Mutating a helical minibinder against a DUF2059 protein

The target is a DUF2059 domain-containing protein from Paraglaciecola mesophila, or possibly one domain of it. Its binding site is mostly helical and mixes nonpolar and charged side chains. The binder has 91 residues in three helices. All structures and binding effects here are computed rather than measured, and may be mistaken.

Target sequence: MLIVLSNSDMSEDERAELEQKYTFIVDKIITFLSTEEVLEAFKLSYSETFTESELQDLVNFYSSPTGEKFLSHSGALNENFMDKISPKFNSLINEFRQVD

Starting binder: MKEFKEKFRKRARALFNEIIEFVDEHEDDPTLAEIISYQLGPIISNAMIEAAKIVFPDLSEEDIKELQEIKDEELLEFIREVRKKYEKKRR

The predicted pose of the binder on its target:
Amino acid sequence: MLIVLSNSDMSEDERAELEQKYTFIVDKIITFLSTEEVLEAFKLSYSETFTESELQDLVNFYSSPTGEKFLSHSGALNENFMDKISPKFNSLINEFRQVD
Amino acid sequence: MKEFKEKFRKRARALFNEIIEFVDEHEDDPTLAEIISYQLGPIISNAMIEAAKIVFPDLSEEDIKELQEIKDEELLEFIREVRKKYEKKRR
């Protein structure tokens, strides 16, 4: 029981149901992002914003060690920042809710 | 959670391989294809993290951190595979 179930009160059947819900949500997001419409939007956004020389500069940056880390760790960087400010940020948000 | 974390890693790797094939099939300019791939990878993998936070309300901060580490590892490998692919195509 303990090895199969988490430390929570959640049963194995309940966990399996949540994992199915997770898979469904991820599949819906991927289906949307994997369309020709989204790809065309990326293409036009970049080609309308940057010259060909600037696009090559972006590729060269992303090929560098720092560029690789920027691409791979940007989500973790943002979460680390939010963790460091979250107590003060939550306090500020609660003050705004009380002002109304 | 150990079993879910291994499923998470395998799913991310599979999705990254699908992204590589999808972009290659739909964009002939290798510079644009490479850049588009670099944007889709983080978007999709970060969405997998956010979906986990929504679905599993009792995820600990440590669980989320471990999922982020798995995502970072797989995303870095994806970025390197994309680079290698398009360096070859530009020649």
């Amino acid at each position: 029981m303990l090895i199969v179930l988490s430390n929570s009160d959640m049963s194995e059947d309940e966990r399996a149901e949540l994992e199915q819900k997770y898979t469904f949500i991820v599949d819906k997001i991927i289906t949307f992002l994997s369309t020709e419409e989204v790809l065309e939007a990326f293409k036009l956004s970049y080609s309308e914003t940057f010259t060909e020389s600037e696009l090559q500069d972006l590729v060269n940056f992303y090929s560098s060690p720092t560029g690789e880390k920027f691409l791979s760790h940007s989500g973790a960087l943002n979460e680390n920042f939010m963790d460091k400010i979250s107590p003060k940020f939550n306090s500020l948000i609660n003050e705004f809710r009380q002002v109304d | 959670m150990k079993e879910f974390k291994e499923k998470f890693r395998k799913r991310a790797r599979a999705l990254f391989n699908e992204i590589i094939e999808f972009v290659d099939e739909h964009e002939d300019d290798p510079t644009l294809a490479e850049i588009i791939s670099y944007q889709l990878g983080p978007i999709i993998s970060n969405a997998m993290i956010e979906a986990a936070k929504i679905v599993f309300p009792d995820l600990s901060e440590e669980d989320i951190k471990e999922l982020q580490e798995i995502k970072d590892e797989e995303l870095l490998e994806f970025i390197r595979e994309v680079r290698k692919k398009y360096e070859k195509k530009r020649r």

Each variant mutates the current lead, initially the starting binder, and is compared with it. Mutations are always in the binder and come in groups, so explanations are inferences.

1. Ala47Met + Ile64Phe + Arg80His is predicted to bind much worse. In helix 2, Met47 touches target Ile29 just as alanine does, gaining no partner for its bulk. In helix 3, Phe64 makes no lasting contact, and His80 reduces a salt bridge and packing with target Glu68 to a hydrogen bond. Losing that charge pair may contribute.

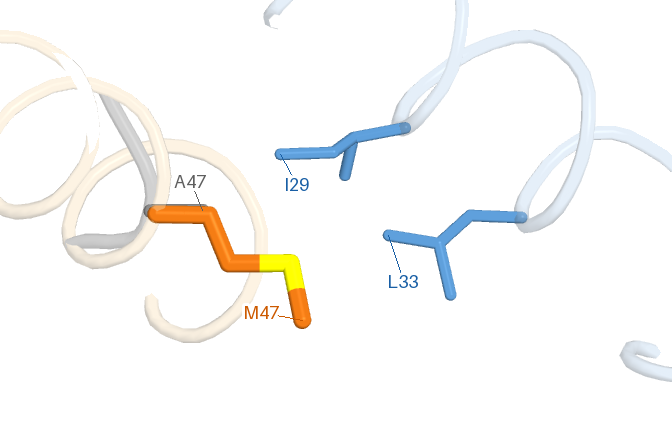
Ala47Met near target Ile29 and Leu33, with the old side chain gray, the new one orange and target residues blue. The close-ups each come from a single predicted structure, whose polar contacts are dashed; the description keeps to bonds found in a majority of the models.

2. Lys7Gln + Phe8Leu + Ile43Gln + Glu50Leu is predicted to impair binding. Ile43 in helix 2 lies against target Leu33 and Phe42, a nonpolar patch that glutamine hardly reaches. Gln7 gives up a salt bridge to target Glu19, while position 8 stays marginal. These losses apparently outweigh any relief from removing Glu50's negative charge near target Glu79.

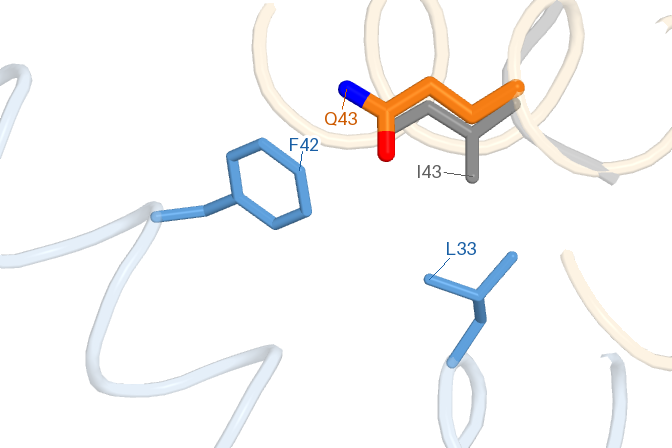
Ile43Gln beside target Leu33 and Phe42.

3. Phe4Ile + Ile36Leu + Tyr38Gln + Asp72Met is predicted to bind worse. Position 4 leaves target Glu19 and Tyr22 for the target's N-terminus. In helix 2, Leu36 loses target Leu39, and Gln38 keeps target Leu71 but loses Tyr62. Met72 still meets target His73. Removing two aromatic rings is a plausible cost.

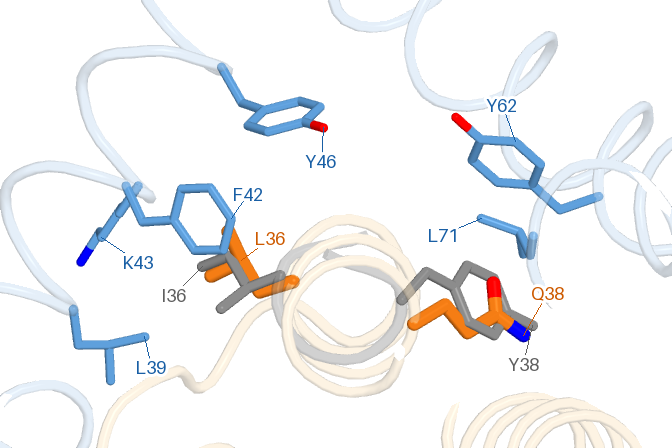
Ile36Leu and Tyr38Gln with target Leu39, Phe42, Tyr62 and Leu71.

4. Glu27Ser + Phe56His + Arg83His is predicted to weaken binding. Phe56, in the loop after helix 2, covers target Leu18, Glu19 and Tyr22, whereas the more polar histidine only grazes target Arg15. Ser27 and His83 forfeit salt bridges to target Lys43 and Glu68, respectively.

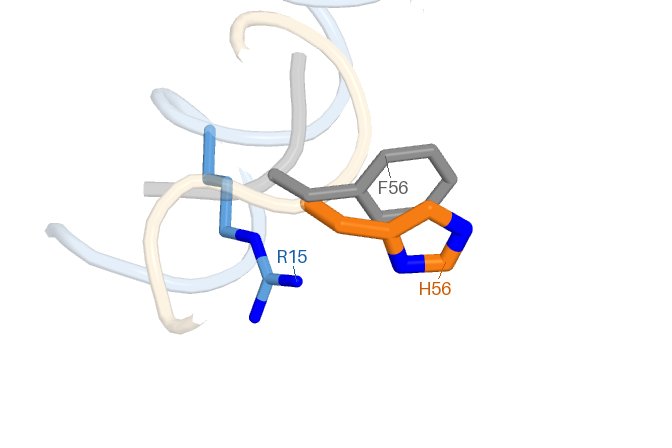
Phe56His near target Arg15, with the old binder superimposed on the new pose.

5. Phe8Asn + Leu75Asn + Arg83Pro is predicted to impair binding severely. Arg83 donates a hydrogen bond to the backbone of target Ser63 and pairs with target Glu68. Proline can do neither and may distort helix 3. The asparagines leave their positions' contacts little changed.

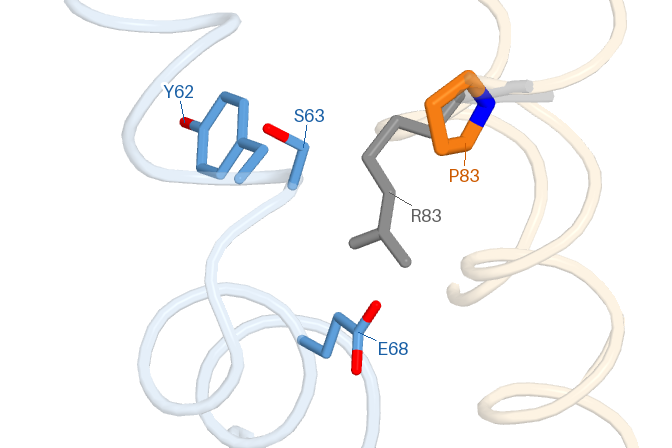
Arg83Pro with target Tyr62, Ser63 and Glu68.

6. Leu40Phe + Lys71Phe + Leu76Ser is predicted to bind worse. Phe40 adds target Leu39 to its contact with Phe42, but nearby binder residues Ile44 and Met48 lose packing, perhaps because the ring needs more room. In helix 3, Phe71 loses a hydrogen bond to the backbone of target Ser72, and Ser76 scarcely reaches target Glu68.

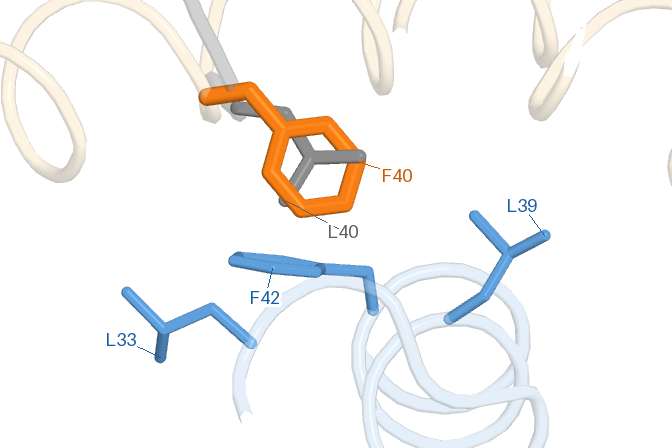
Leu40Phe among target Leu33, Leu39 and Phe42.

7. Leu15Gly + His26Lys + Ile35Leu is predicted to bind better and becomes the current lead. At the end of helix 1, Lys26 turns a hydrogen bond with target Glu36 into a salt bridge. In helix 2, Leu35 retains target Tyr46, Leu55, Leu58 and Val59 and also reaches Tyr62. Better charge pairing and fit may together offset Gly15's retreat from target Ile30.

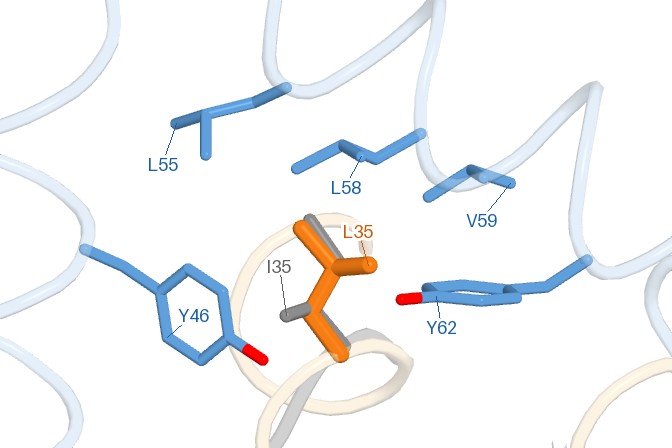
Ile35Leu among target Tyr46, Leu55, Leu58, Val59 and Tyr62.

8. Glu34Phe + Leu35Gln + Asp72Leu is predicted to impair binding. Phe34 gains target Tyr62, and position 72 shifts from target His73 to Ser72. Gln35, however, loses target Leu55, Leu58 and Val59. An amide probably suits this hydrocarbon pocket poorly.

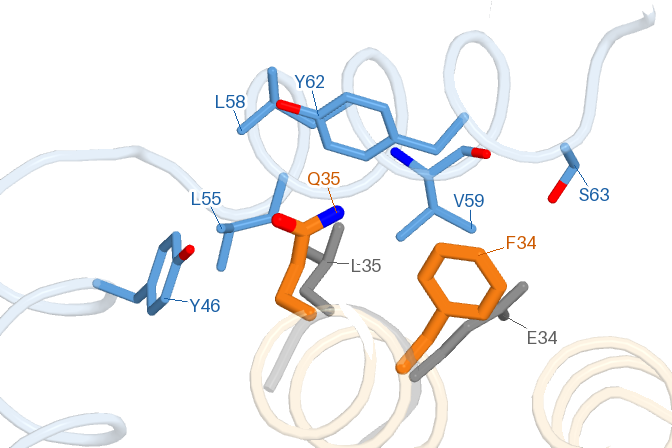
Leu35Gln and Glu34Phe with target Tyr46, Leu55, Leu58, Val59 and Tyr62.

9. With Asp29Pro + Met48Ile + Phe56Gln + Asp58Glu, the binder is predicted to bind worse. Ile48 loses a backbone hydrogen bond to target Tyr22 and most contact with Val26. Gln56 holds only target Leu18, and Glu58 leaves target Ser6. Pro29 removes a repulsion with target Glu52, apparently too little to offset the loosening around Tyr22.

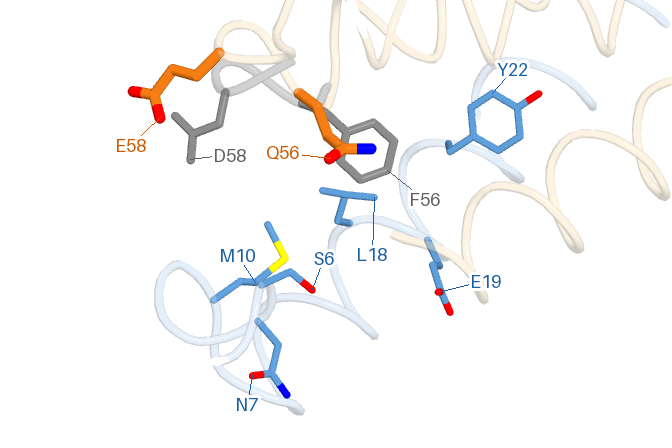
Phe56Gln and Asp58Glu with target Ser6, Leu18, Glu19 and Tyr22.

10. Tyr38His + Lys71Leu + Arg90His is predicted to leave binding about the same, so the current lead stays. Unlike the earlier glutamine, His38 keeps both target Tyr62 and Leu71, suggesting that a smaller ring suffices. Leu71 of the binder drops the hydrogen bond to target Ser72, which thus seems dispensable. Position 90 is peripheral throughout.

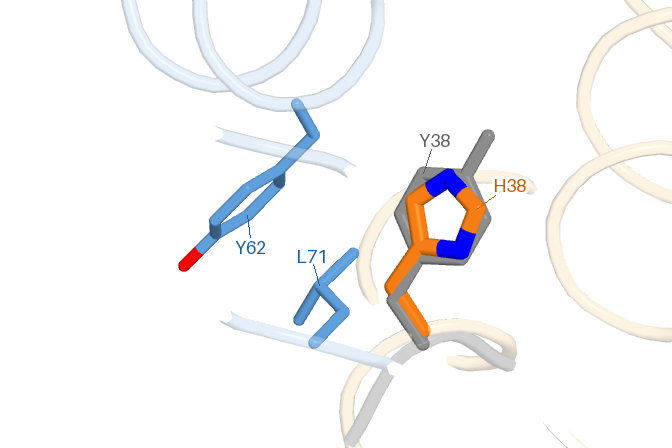
Tyr38His against target Tyr62 and Leu71.

11. Met1Tyr + Lys53Glu + Arg83Met is predicted to bind far worse. Met83 still lies against target Ser63 and Glu68 but has neither arginine's hydrogen bond nor its charge. Glu53 abolishes helix 2's salt bridge to target Glu79, while position 1 remains marginal. Packing seems a poor substitute for positive charge at these acidic spots.

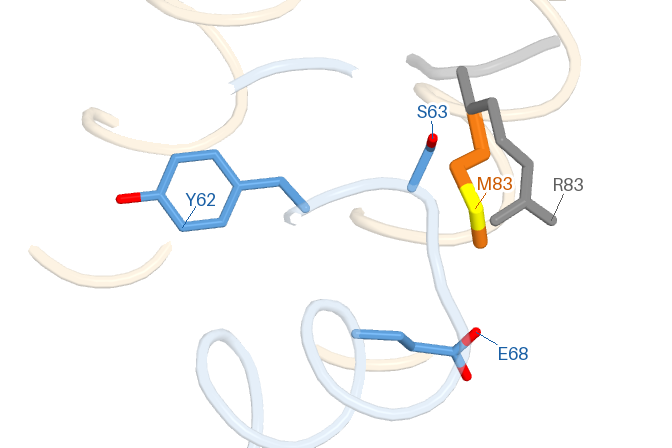
Arg83Met with target Tyr62, Ser63 and Glu68.

12. Arg11Leu + Glu21Lys + Ile44Leu + Glu61Lys is predicted to improve binding and is carried forward. In helix 1, Leu11 exchanges a salt bridge with target Asp27 for packing on Tyr22 and Thr23, possibly burying more nonpolar surface. Leu44 keeps target Ile30 and Leu33. Neither new lysine has a stable partner, though both may complement the target's overall negative charge.

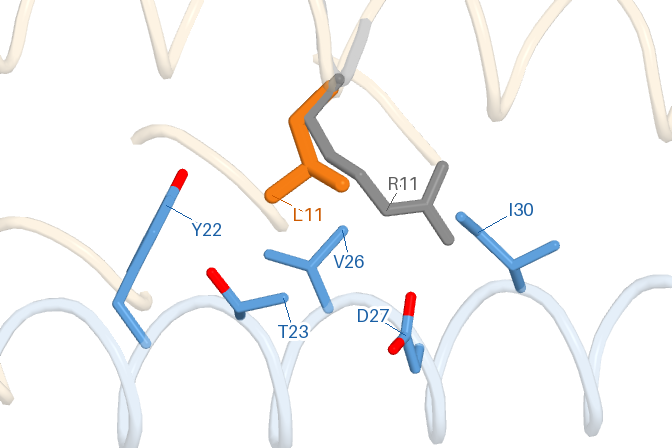
Arg11Leu with target Tyr22, Thr23 and Asp27.

13. Lys10Arg + Gln68Tyr + Asp72Ala is predicted to bind better, giving a new current lead. In helix 3, Gln68 only brushes the target, whereas tyrosine lays its broad ring across target Gly75, Ala76 and Glu79. Ala72 rests on target Ser72 instead of His73, and Arg10 stays off the interface. Binder Asn46 also gains a hydrogen bond to target Ser74. A closer fit along this stretch may explain the gain.

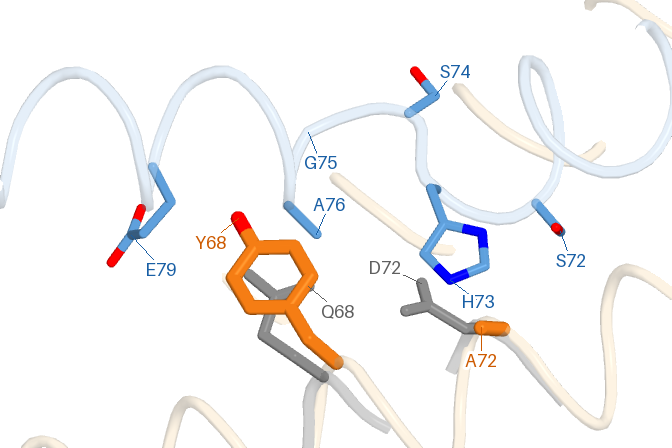
Gln68Tyr and Asp72Ala with target Ser72, His73, Gly75, Ala76 and Glu79.

14. Glu18Lys + Pro42Ala + Ile79Asn leaves predicted binding essentially unchanged and is not kept. Lys18 in helix 1 retains target Ile30 and adds Ser34. Ala42 loses target Leu71, and Asn79 largely withdraws from target Glu68 and Leu71. These contacts are either minor or balanced by the gains.

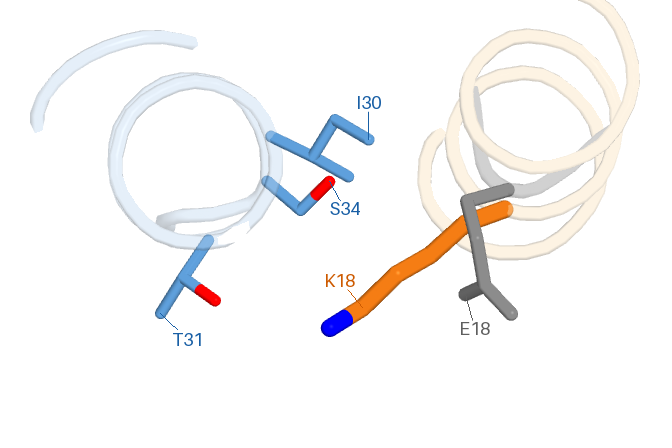
Glu18Lys near target Ile30 and Ser34.

15. Leu35Pro + Ile36Leu + Phe56Met + Lys71Met is predicted to impair binding. Pro35 keeps only target Val59 from its pocket and probably strains helix 2. Leu36 again loses target Leu39. Met56, though nonpolar, trades target Tyr22 for Arg15, and Met71 gives up hydrogen bonds to the target backbone.

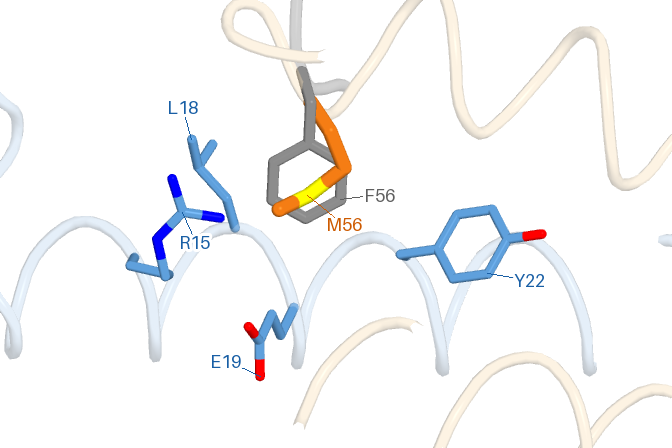
Phe56Met with target Arg15, Leu18, Glu19 and Tyr22.

16. Lys26Arg + Met48Ile + Phe56Glu is predicted to bind worse. Arg26 preserves the salt bridge to target Glu36, and this time Ile48 holds target Tyr22 and Val26. That leaves Glu56 as the likeliest cause: it abandons target Leu18, Glu19 and Tyr22 for Leu5, as might be expected of an acid facing a nonpolar patch beside another acid.

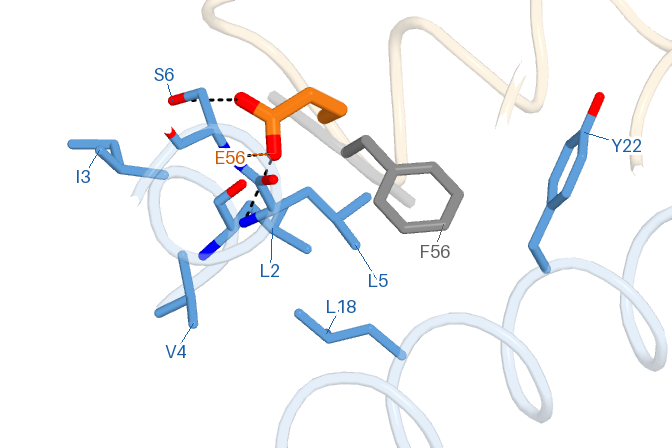
Phe56Glu with target Leu5, Leu18 and Tyr22.

17. Glu18Lys + Ile36Ala + Ile79Asn is predicted to bind about equally well and is not adopted. Positions 18 and 79 behave as in variant 14. Ala36 loses target Leu39 but keeps Phe42, which binder Leu35 now touches as Leu40 and Ile43 let go. This tolerance suggests that the lost Leu39 contact alone does not explain the Ile36Leu variants.

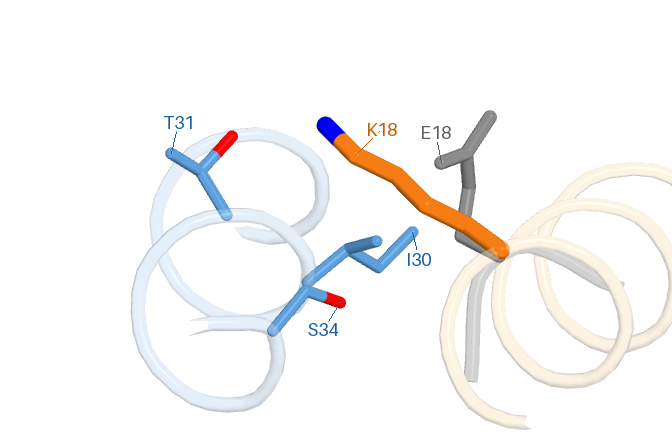
Glu18Lys beside target Ile30, Thr31 and Ser34.

18. Ile36Ala + Gln39Glu + Ile79Asn makes no clear difference to predicted binding, and the current lead stands. Ala36 and Asn79 shed contacts as before. In helix 2, Glu39 keeps glutamine's packing on target Phe42 and Tyr46 and its hydrogen bond to Tyr46, and adds one to Tyr62. Tyrosine hydroxyls suit a carboxylate, but the cost of burying its charge may cancel the benefit.

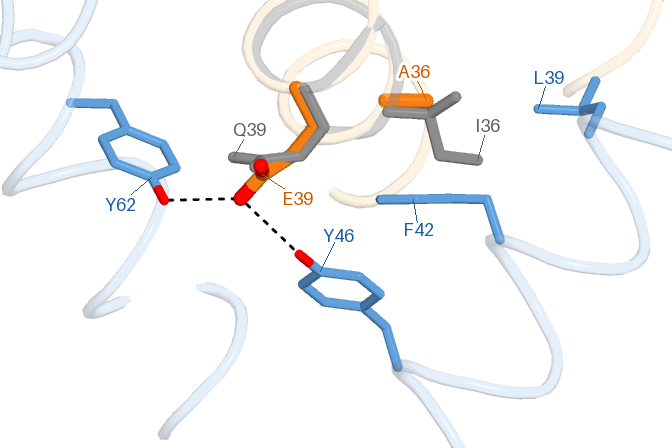
Gln39Glu and Ile36Ala with target Leu39, Phe42, Tyr46 and Tyr62.

The best design is variant 13, which also carries the mutations of variants 7 and 12. It is predicted to bind far better than the starting binder, with a confidently modelled interface.

Final binder: MKEFKEKFRRLARAGFNEIIKFVDEKEDDPTLAELISYQLGPILSNAMIEAAKIVFPDLSKEDIKELYEIKAEELLEFIREVRKKYEKKRR

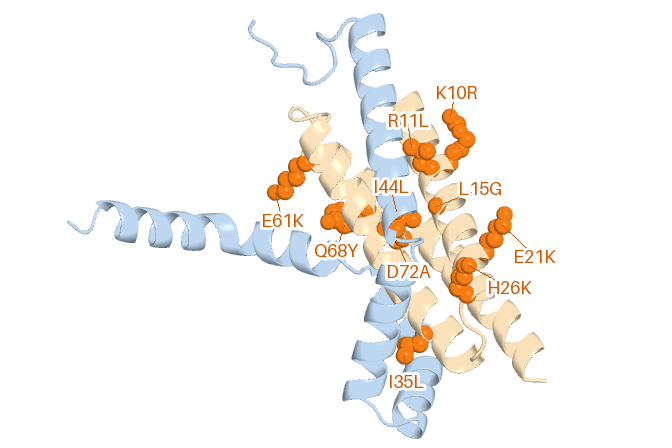
The final complex, with the target pale blue, the binder pale orange and side chains that differ from the start as orange spheres.

The predictions favor a largely nonpolar helix 2, with Leu35 among target Tyr46, Leu58, Val59 and Tyr62, and Leu40, Ile43 and Leu44 over target Ile30, Leu33 and Phe42. Position 38 suits a ring and position 39 a hydrogen-bonding side chain. Around target Tyr22 they favor Phe4, Leu11, Met48 and especially Phe56, while Tyr68 and a small residue at 72 suit target residues 72 to 79. Positive side chains at 26, 53, 80 and 83 meet target Glu36, Glu79 and Glu68. Positions 36, 71 and 79 tolerate some substitutions.

Although no mutation is tested alone, the predictions argue against polar residues at 35 and 43, proline at 35 or 83, extra bulk at 40 or 47, and replacing Phe56 or Arg83.